# Nanobody design against a nonstructural protein

A loop tyrosine stood out in the binding site of the target, a nonstructural protein or one domain of it. In the starting nanobody, side chains of the second complementarity-determining region (CDR2) gathered around this ring, while CDR3 reached toward the target's N-terminal segment. All structures and binding effects were computed, not measured.

Target sequence: MENLMSQQIYAKIKKSSKYYGQTRPGARFPVHIEHQGEWEYTVHGNQNYYRLRDVNLFVVGEDGRELRIA

Starting nanobody: EVQLVESGGGLVQPGGSLRLSCAASGFPFDLALMYWVRQAPGKGLEWVATIFPLGDITYYVDSVKGRFTISRDNAKKSLYLQMNSLRAEDTAVYYCARHRVPKPGESASGGPGNYRGQGTLVTVSS

Backbone model:
């Protein structure tokens, strides 16, 4: 089996998010996804907790290219 | 020893359907975010679809929305991709891949890296 993708997930903040502007447009930052008990999931990184709807999620292949996955 | 084994590819005419399967072993499947990527000949990887650990949240690349359905069966440790209304542009090797989502209170630090299997070839041709 071949490992194509890093363990690290990254996020970019969507224009529709109230958090848009916390980074430059298109900037990615490392995150991890957390399962919150009564909440489904949150995305933790950039010293903040985001809802899934606030961000797009990416992985980076071993060739260094971004691949959106959510 | 993490293993992901894709199957179900083949030759199909435009407008046809295929169902891909991914058999997973060696990790807690019910904690994994699973996704499909594809690679057309001579091209880079393209993300296709993602499904969250409980099967409750899915995402699709725009080019496959309404045609492809990602699903999972956590009891069978299996991931699926139902592909309908296939087009020549869907020709690619399809790979399943995983990412671990920690439970509340668990460390987010990585276990084994993200993995893909050997792939299964889908050819859409007249």
């Amino acid at each position: 089996m071949e490992n194509l993708m890093s363990q690290q997930i990254y996020a970019k903040i969507k224009k529709s998010s109230k958090y848009y502007g916390q980074t430059r447009p298109g900037a990615r930052f490392p995150v991890h996804i957390e399962h919150q008990g009564e909440w489904e999931y949150t995305v933790h990184g950039n010293q903040n907790y985001y809802r899934l709807r606030d961000v797009n999620l990416f992985v980076v292949g071993e060739d260094g290219r971004e691949l959106r996955i959510a | 020893e993490v293993q992901l084994v894709e199957s179900g590819g083949g030759l199909v005419q435009p407008g046809g359907s295929l169902r891909l399967s991914c058999a997973a072993s060696g990790f807690p499947f019910d904690l994994a975010l699973m996704y499909w990527v594809r690679q057309a000949p001579g091209k880079g990887l393209e993300w296709v679809a993602t499904i969250f650990p409980l099967g409750d949240i899915t995402y699709y690349v725009d080019s496959v929305k309404g045609r492809f359905t990602i699903s999972r069966d956590n009891a069978k440790k299996s991931l699926y991709l139902q592909m309908n209304s296939l087009r020549a542009e869907d020709t690619a090797v399809y790979y399943c891949a995983r990412h671990r989502v920690p439970k509340p209170g668990e460390s987010a630090s990585g276990g084994p890296g993200n993995y893909r299997g050997q792939g299964t070839l889908v050819t859409v041709s007249s």

Numbering is sequential along each chain and follows no antibody scheme; residues belong to the nanobody unless assigned to the target. Each round was compared with the baseline, the best design up to that point.

## CDR3 and its surroundings

In round 1, G111->D/P112->Y was predicted to boost binding and became the baseline. The backbone of G111 had hydrogen-bonded to target Q7, whereas D111 only grazed that residue, as did both proline and tyrosine at 112. H99 also lost its bond to the target Q7 backbone, so the contacts did not explain the gain.

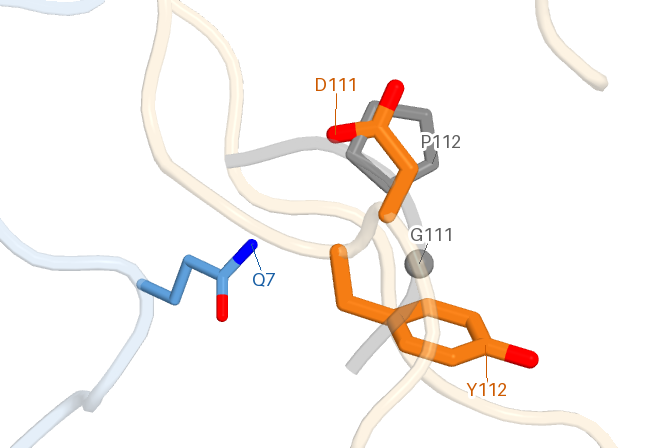
G111->D/P112->Y beside target Q7, with old side chains in gray, new ones in orange and target residues in blue. The close-ups each come from a single predicted structure, whose polar contacts are dashed; a bond that most other predictions lack is treated as absent in the text.

Round 2 introduced P102->L/N114->S, which boosted predicted binding and was kept. P102 had scarcely reached target I33, but L102 lay against target H32 and E34 and formed backbone hydrogen bonds with target I33 and H35. Proline lacks an amide hydrogen, so its removal plausibly allowed pairing with this strand. S114 may also have contributed, exchanging the asparagine's bond to the target S6 backbone for contact with target M5.

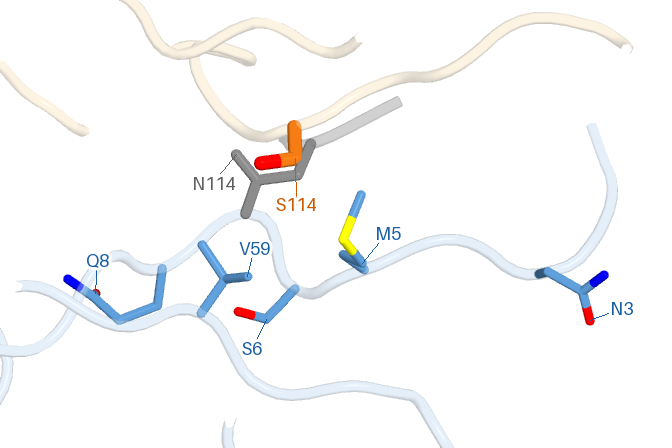
N114->S with target N3, M5, S6, Q8 and V59.

L31->D/R100->K/D111->G was predicted to boost binding in round 3 and was carried forward, returning glycine to 111. In CDR1, D31 lost the leucine's faint contact with target H35. K100 brushed target I33, and G111 had no stable partner. Elsewhere, D56 gained a hydrogen bond to the loop tyrosine, target Y41, suggesting an indirect benefit.

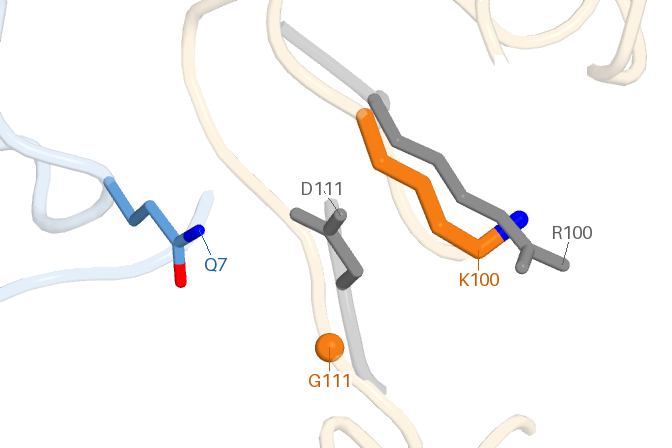
D111->G and R100->K with target Q7.

## CDR2 and the ends of CDR3

Predicted binding diminished with F52->I/H99->F in round 4, and the baseline stood. F52 had rested against target I33, Y41 and L52, of which the smaller isoleucine kept only the tyrosine. F99 extended the histidine's contact with target I9 to target Q8 and V59, but D56 lost its hydrogen bond. Poorer CDR2 packing may have contributed to the decline.

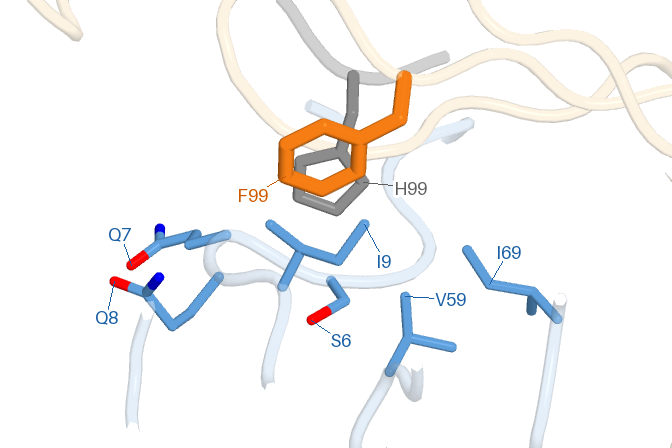
H99->F among target S6, Q7, Q8, I9, V59 and I69.

Round 5 tested D30->S/L54->K/H99->A, which was predicted to diminish binding and was discarded. Position 30 made no lasting contact in either form. L54 had leaned on target H35, whereas K54 met target W39 and bonded through its backbone to target Y41. A99 still touched target I9, although a methyl group probably filled that space less well than a ring.

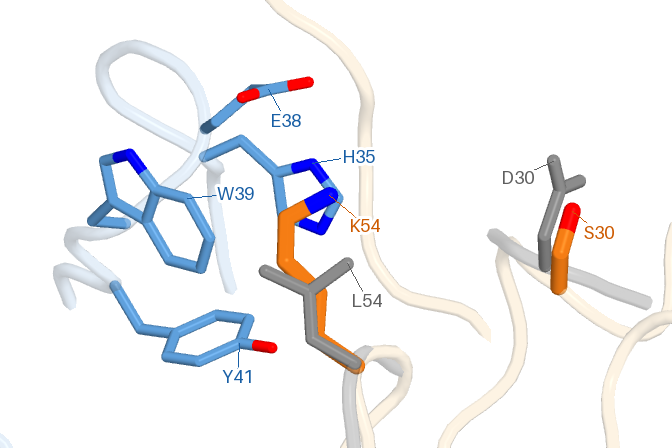
L54->K and D30->S with target H35, E38, W39 and Y41.

With T58->I/G110->P, round 6 gave a predicted boost and a new baseline. Neither position engaged the target steadily before or after. However, the L54 backbone bonded to target Y41, I57 reached target L52, and Y112 bonded to target H32, while V101 and L102 shed some packing. The replacements may have acted through loop shape, with proline restricting a formerly flexible backbone.

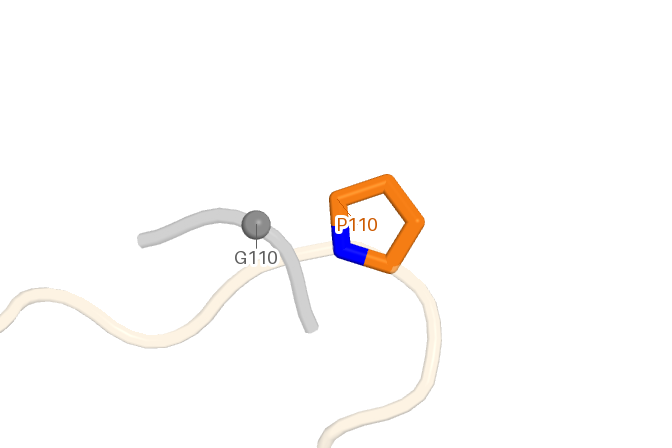
G110->P, with the old binder laid onto the new pose and no target residue near enough to draw.

## CDR3 along the target's N-terminal segment

V101->L/S114->N, in round 7, was predicted to diminish binding and was not retained. L101 kept the valine's contacts with target I33 and H35 but traded target E34 for Y41. S114 had paired backbone to backbone with target M5 and S6, whereas N114 bonded to target S6 and Q7. This shift may have been unfavorable, and F52 and I57 also lost hydrophobic contacts.

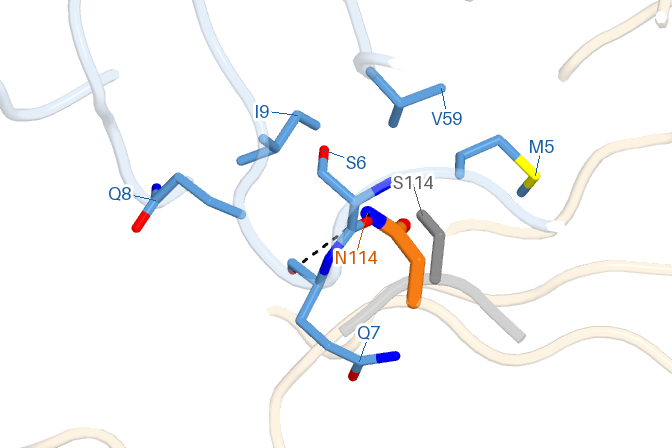
S114->N with target M5, S6, Q7, Q8, I9 and V59.

Round 8 combined H99->L/K103->L and sharply diminished predicted binding, leaving the baseline in place. H99 had contacted target Q8 and I9; leucine contacted target Q7, I9 and V59. Position 103 only skimmed target H35 with either side chain. Y112 came away from target H32, and D56 packed less closely on target Y41, though these changes did not clearly account for so large a drop.

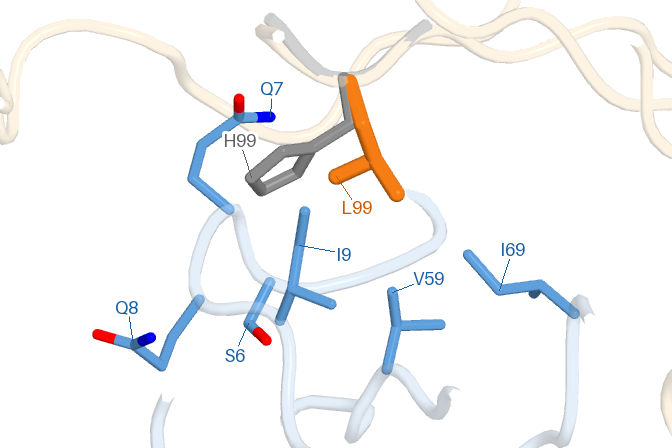
H99->L among target S6, Q7, Q8, I9, V59 and I69.

In round 9, D56->E/Y115->A was predicted to diminish binding and was dropped. E56 preserved the aspartate's hydrogen bond and packing with target Y41, but A115 lost the tyrosine's contacts with target N3 and L4. Removal of that ring was a plausible cause, although F52 and L54 lost contacts too.

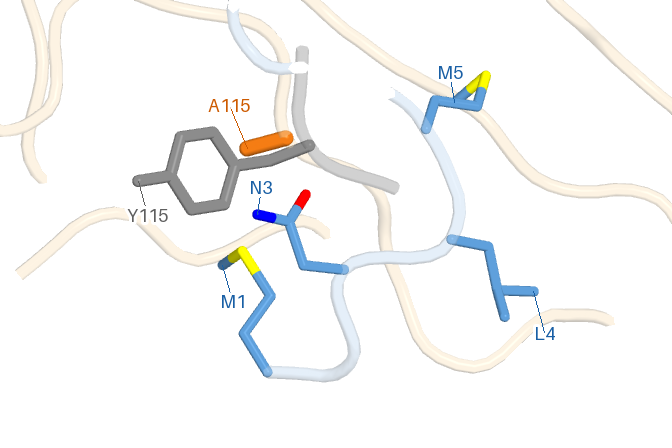
Y115->A with target M1, N3, L4 and M5.

The round 10 pair, P104->T/S114->V, diminished computed binding and was set aside. T104 added a hydrogen bond to the existing contact with target Q36. V114 retained the backbone pairing and nestled against target M5, S6 and V59. These apparently richer contacts did not explain the result.

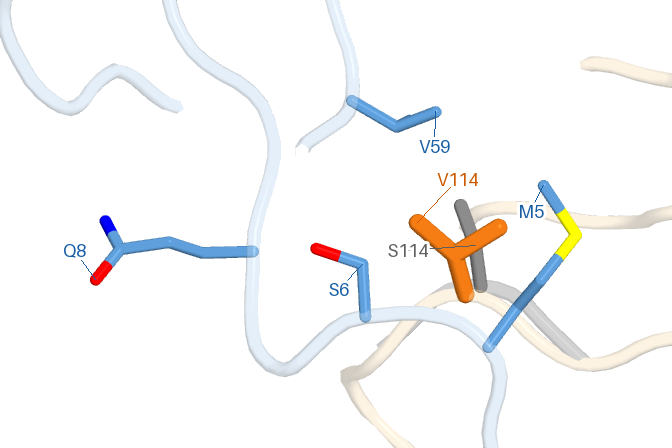
S114->V with target M5, S6, Q8 and V59.

## CDR2 and CDR3 across the site

T50->L/H99->R was predicted to diminish binding greatly in round 11 and was rejected. T50 had hydrogen-bonded to the target I69 backbone, and H99 had rested on target Q8 and I9. The variant could not be placed reliably, so its contacts were unknown. Leucine lacks the threonine hydroxyl, and arginine is long and charged; either might have disrupted the fit.

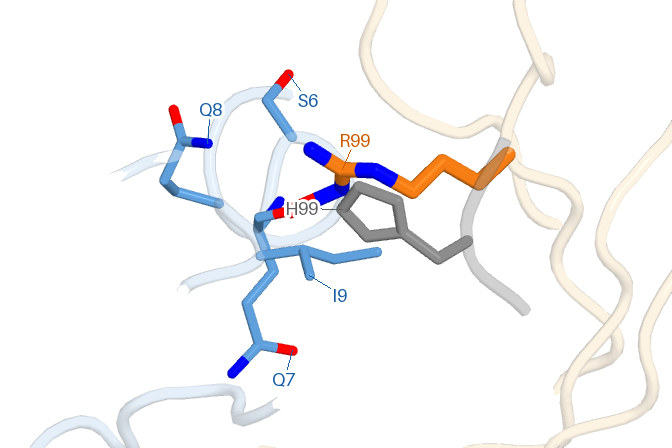
H99->R with target S6, Q7, Q8 and I9.

Round 12 brought L54->N/H99->L, which diminished predicted binding and was not kept. N54 gave up the leucine's contact with target H35 and backbone bond to target Y41, and D56 also lost its hold on that tyrosine. L99 touched target I9 and V59 but no longer Q8. The decline was smaller than in round 8, which shared H99->L, suggesting that the accompanying replacement mattered.

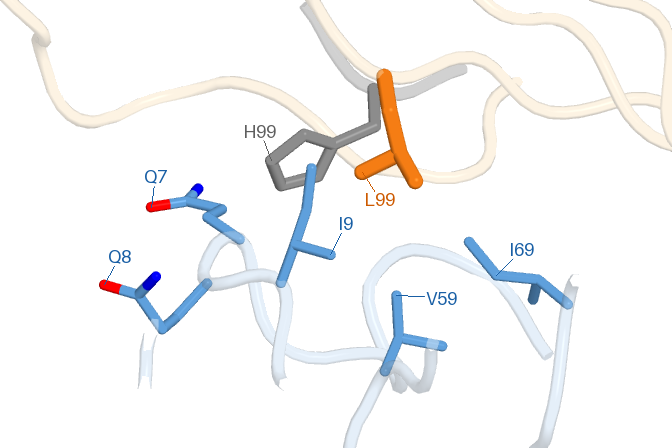
H99->L with target Q7, Q8, I9, V59 and I69.

For L54->D/L102->P in round 13, predicted binding diminished steeply, and the baseline remained. D54 left target H35 and bonded to target W39 and Y41, while D56 lost its contacts with the latter. P102 abolished the backbone bonds to target I33 and H35. This mirrored round 2 and supported a role for strand pairing, although neither round isolated it.

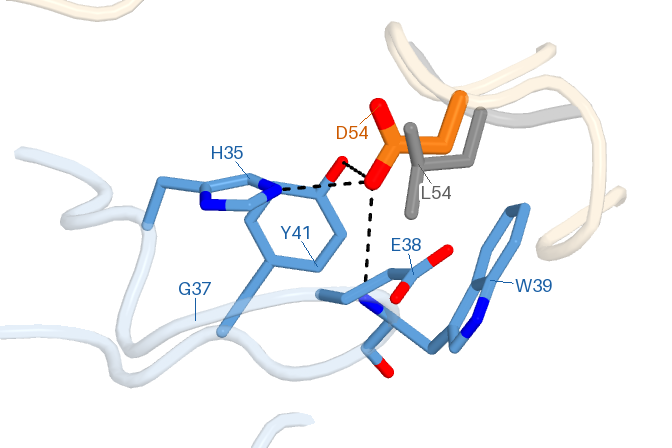
L54->D with target H35, G37, E38, W39 and Y41.

In round 14, H99->F/S107->P/Y112->S was predicted to diminish binding and was discarded. F99 matched the histidine's contacts with target Q8 and I9, and position 107 stayed disengaged. S112 lost the tyrosine's packing and hydrogen bond with target H32, presumably because serine was too short to reach.

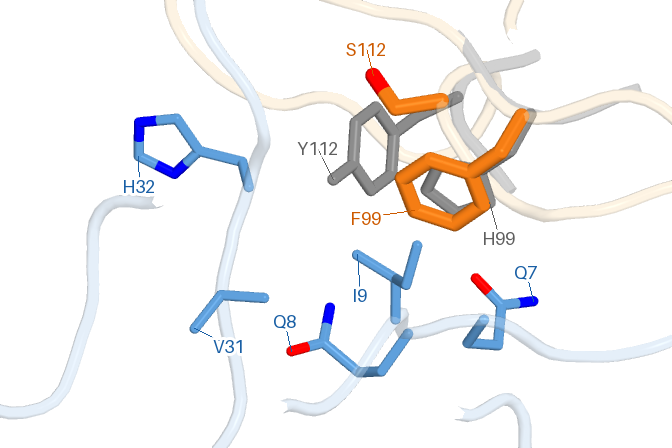
H99->F and Y112->S with target Q7, Q8, I9, V31 and H32.

L54->K/H99->F diminished modelled binding in round 15 and was not adopted. F99 again contacted target Q8 and I9, while K54 turned from target H35 and Y41 toward E38 and W39. F52 separated from target I33, and I57 from target L52, so the lysine's new contacts may have come at the expense of hydrophobic packing.

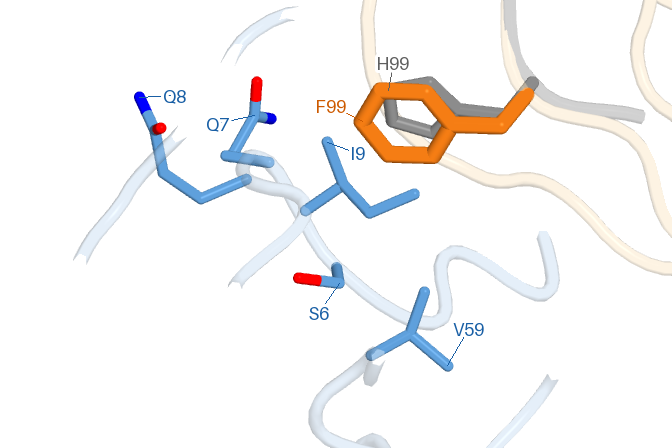
H99->F with target S6, Q7, Q8, I9 and V59.

Round 16 tested I57->A/Y115->D, which was predicted to diminish binding, so the baseline held. I57 had covered target Y41 and L52, and Y115 target N3 and L4. Their smaller replacements made only glancing contact with target L52 and N3, respectively, and Y112 detached from target H32. Lost packing at either site could have explained the decline.

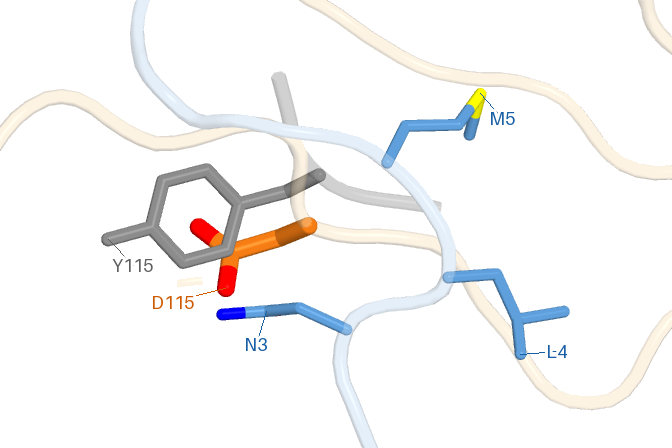
Y115->D with target N3, L4 and M5.

## The interface as a whole

The best design came from round 6 and was predicted to bind far better than the start, with a confidently modelled interface. It carried L31->D/T58->I/R100->K/P102->L/G110->P/P112->Y/N114->S.

Final nanobody: EVQLVESGGGLVQPGGSLRLSCAASGFPFDDALMYWVRQAPGKGLEWVATIFPLGDIIYYVDSVKGRFTISRDNAKKSLYLQMNSLRAEDTAVYYCARHKVLKPGESASPGYGSYRGQGTLVTVSS

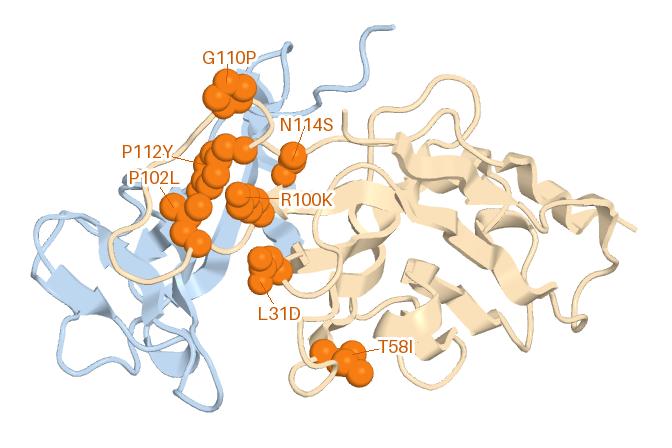
The final complex, with the target in pale blue, the binder in pale orange and side chains that differ from the start as orange spheres.

Because replacements always came in groups, preferences at single positions remained inferences. Along target H32 to H35, the predictions favored a residue at 102 capable of backbone pairing, here leucine, supported by V101 and a tyrosine at 112. Around target Y41 and L52, they favored aromatic F52, aliphatic L54 and I57, and a hydrogen-bonding D56. W47 and the small, polar T50 held the target strand at I69. The target's N-terminal segment was best matched by histidine at 99, a small serine at 114 and an aromatic ring at 115.

The predictions argued against proline at 102, polar or charged residues at 54, larger side chains at 114, and smaller ones at 52, 57, 112 or 115. Every combination that replaced H99 diminished predicted binding, even when the new side chain reached more of the target.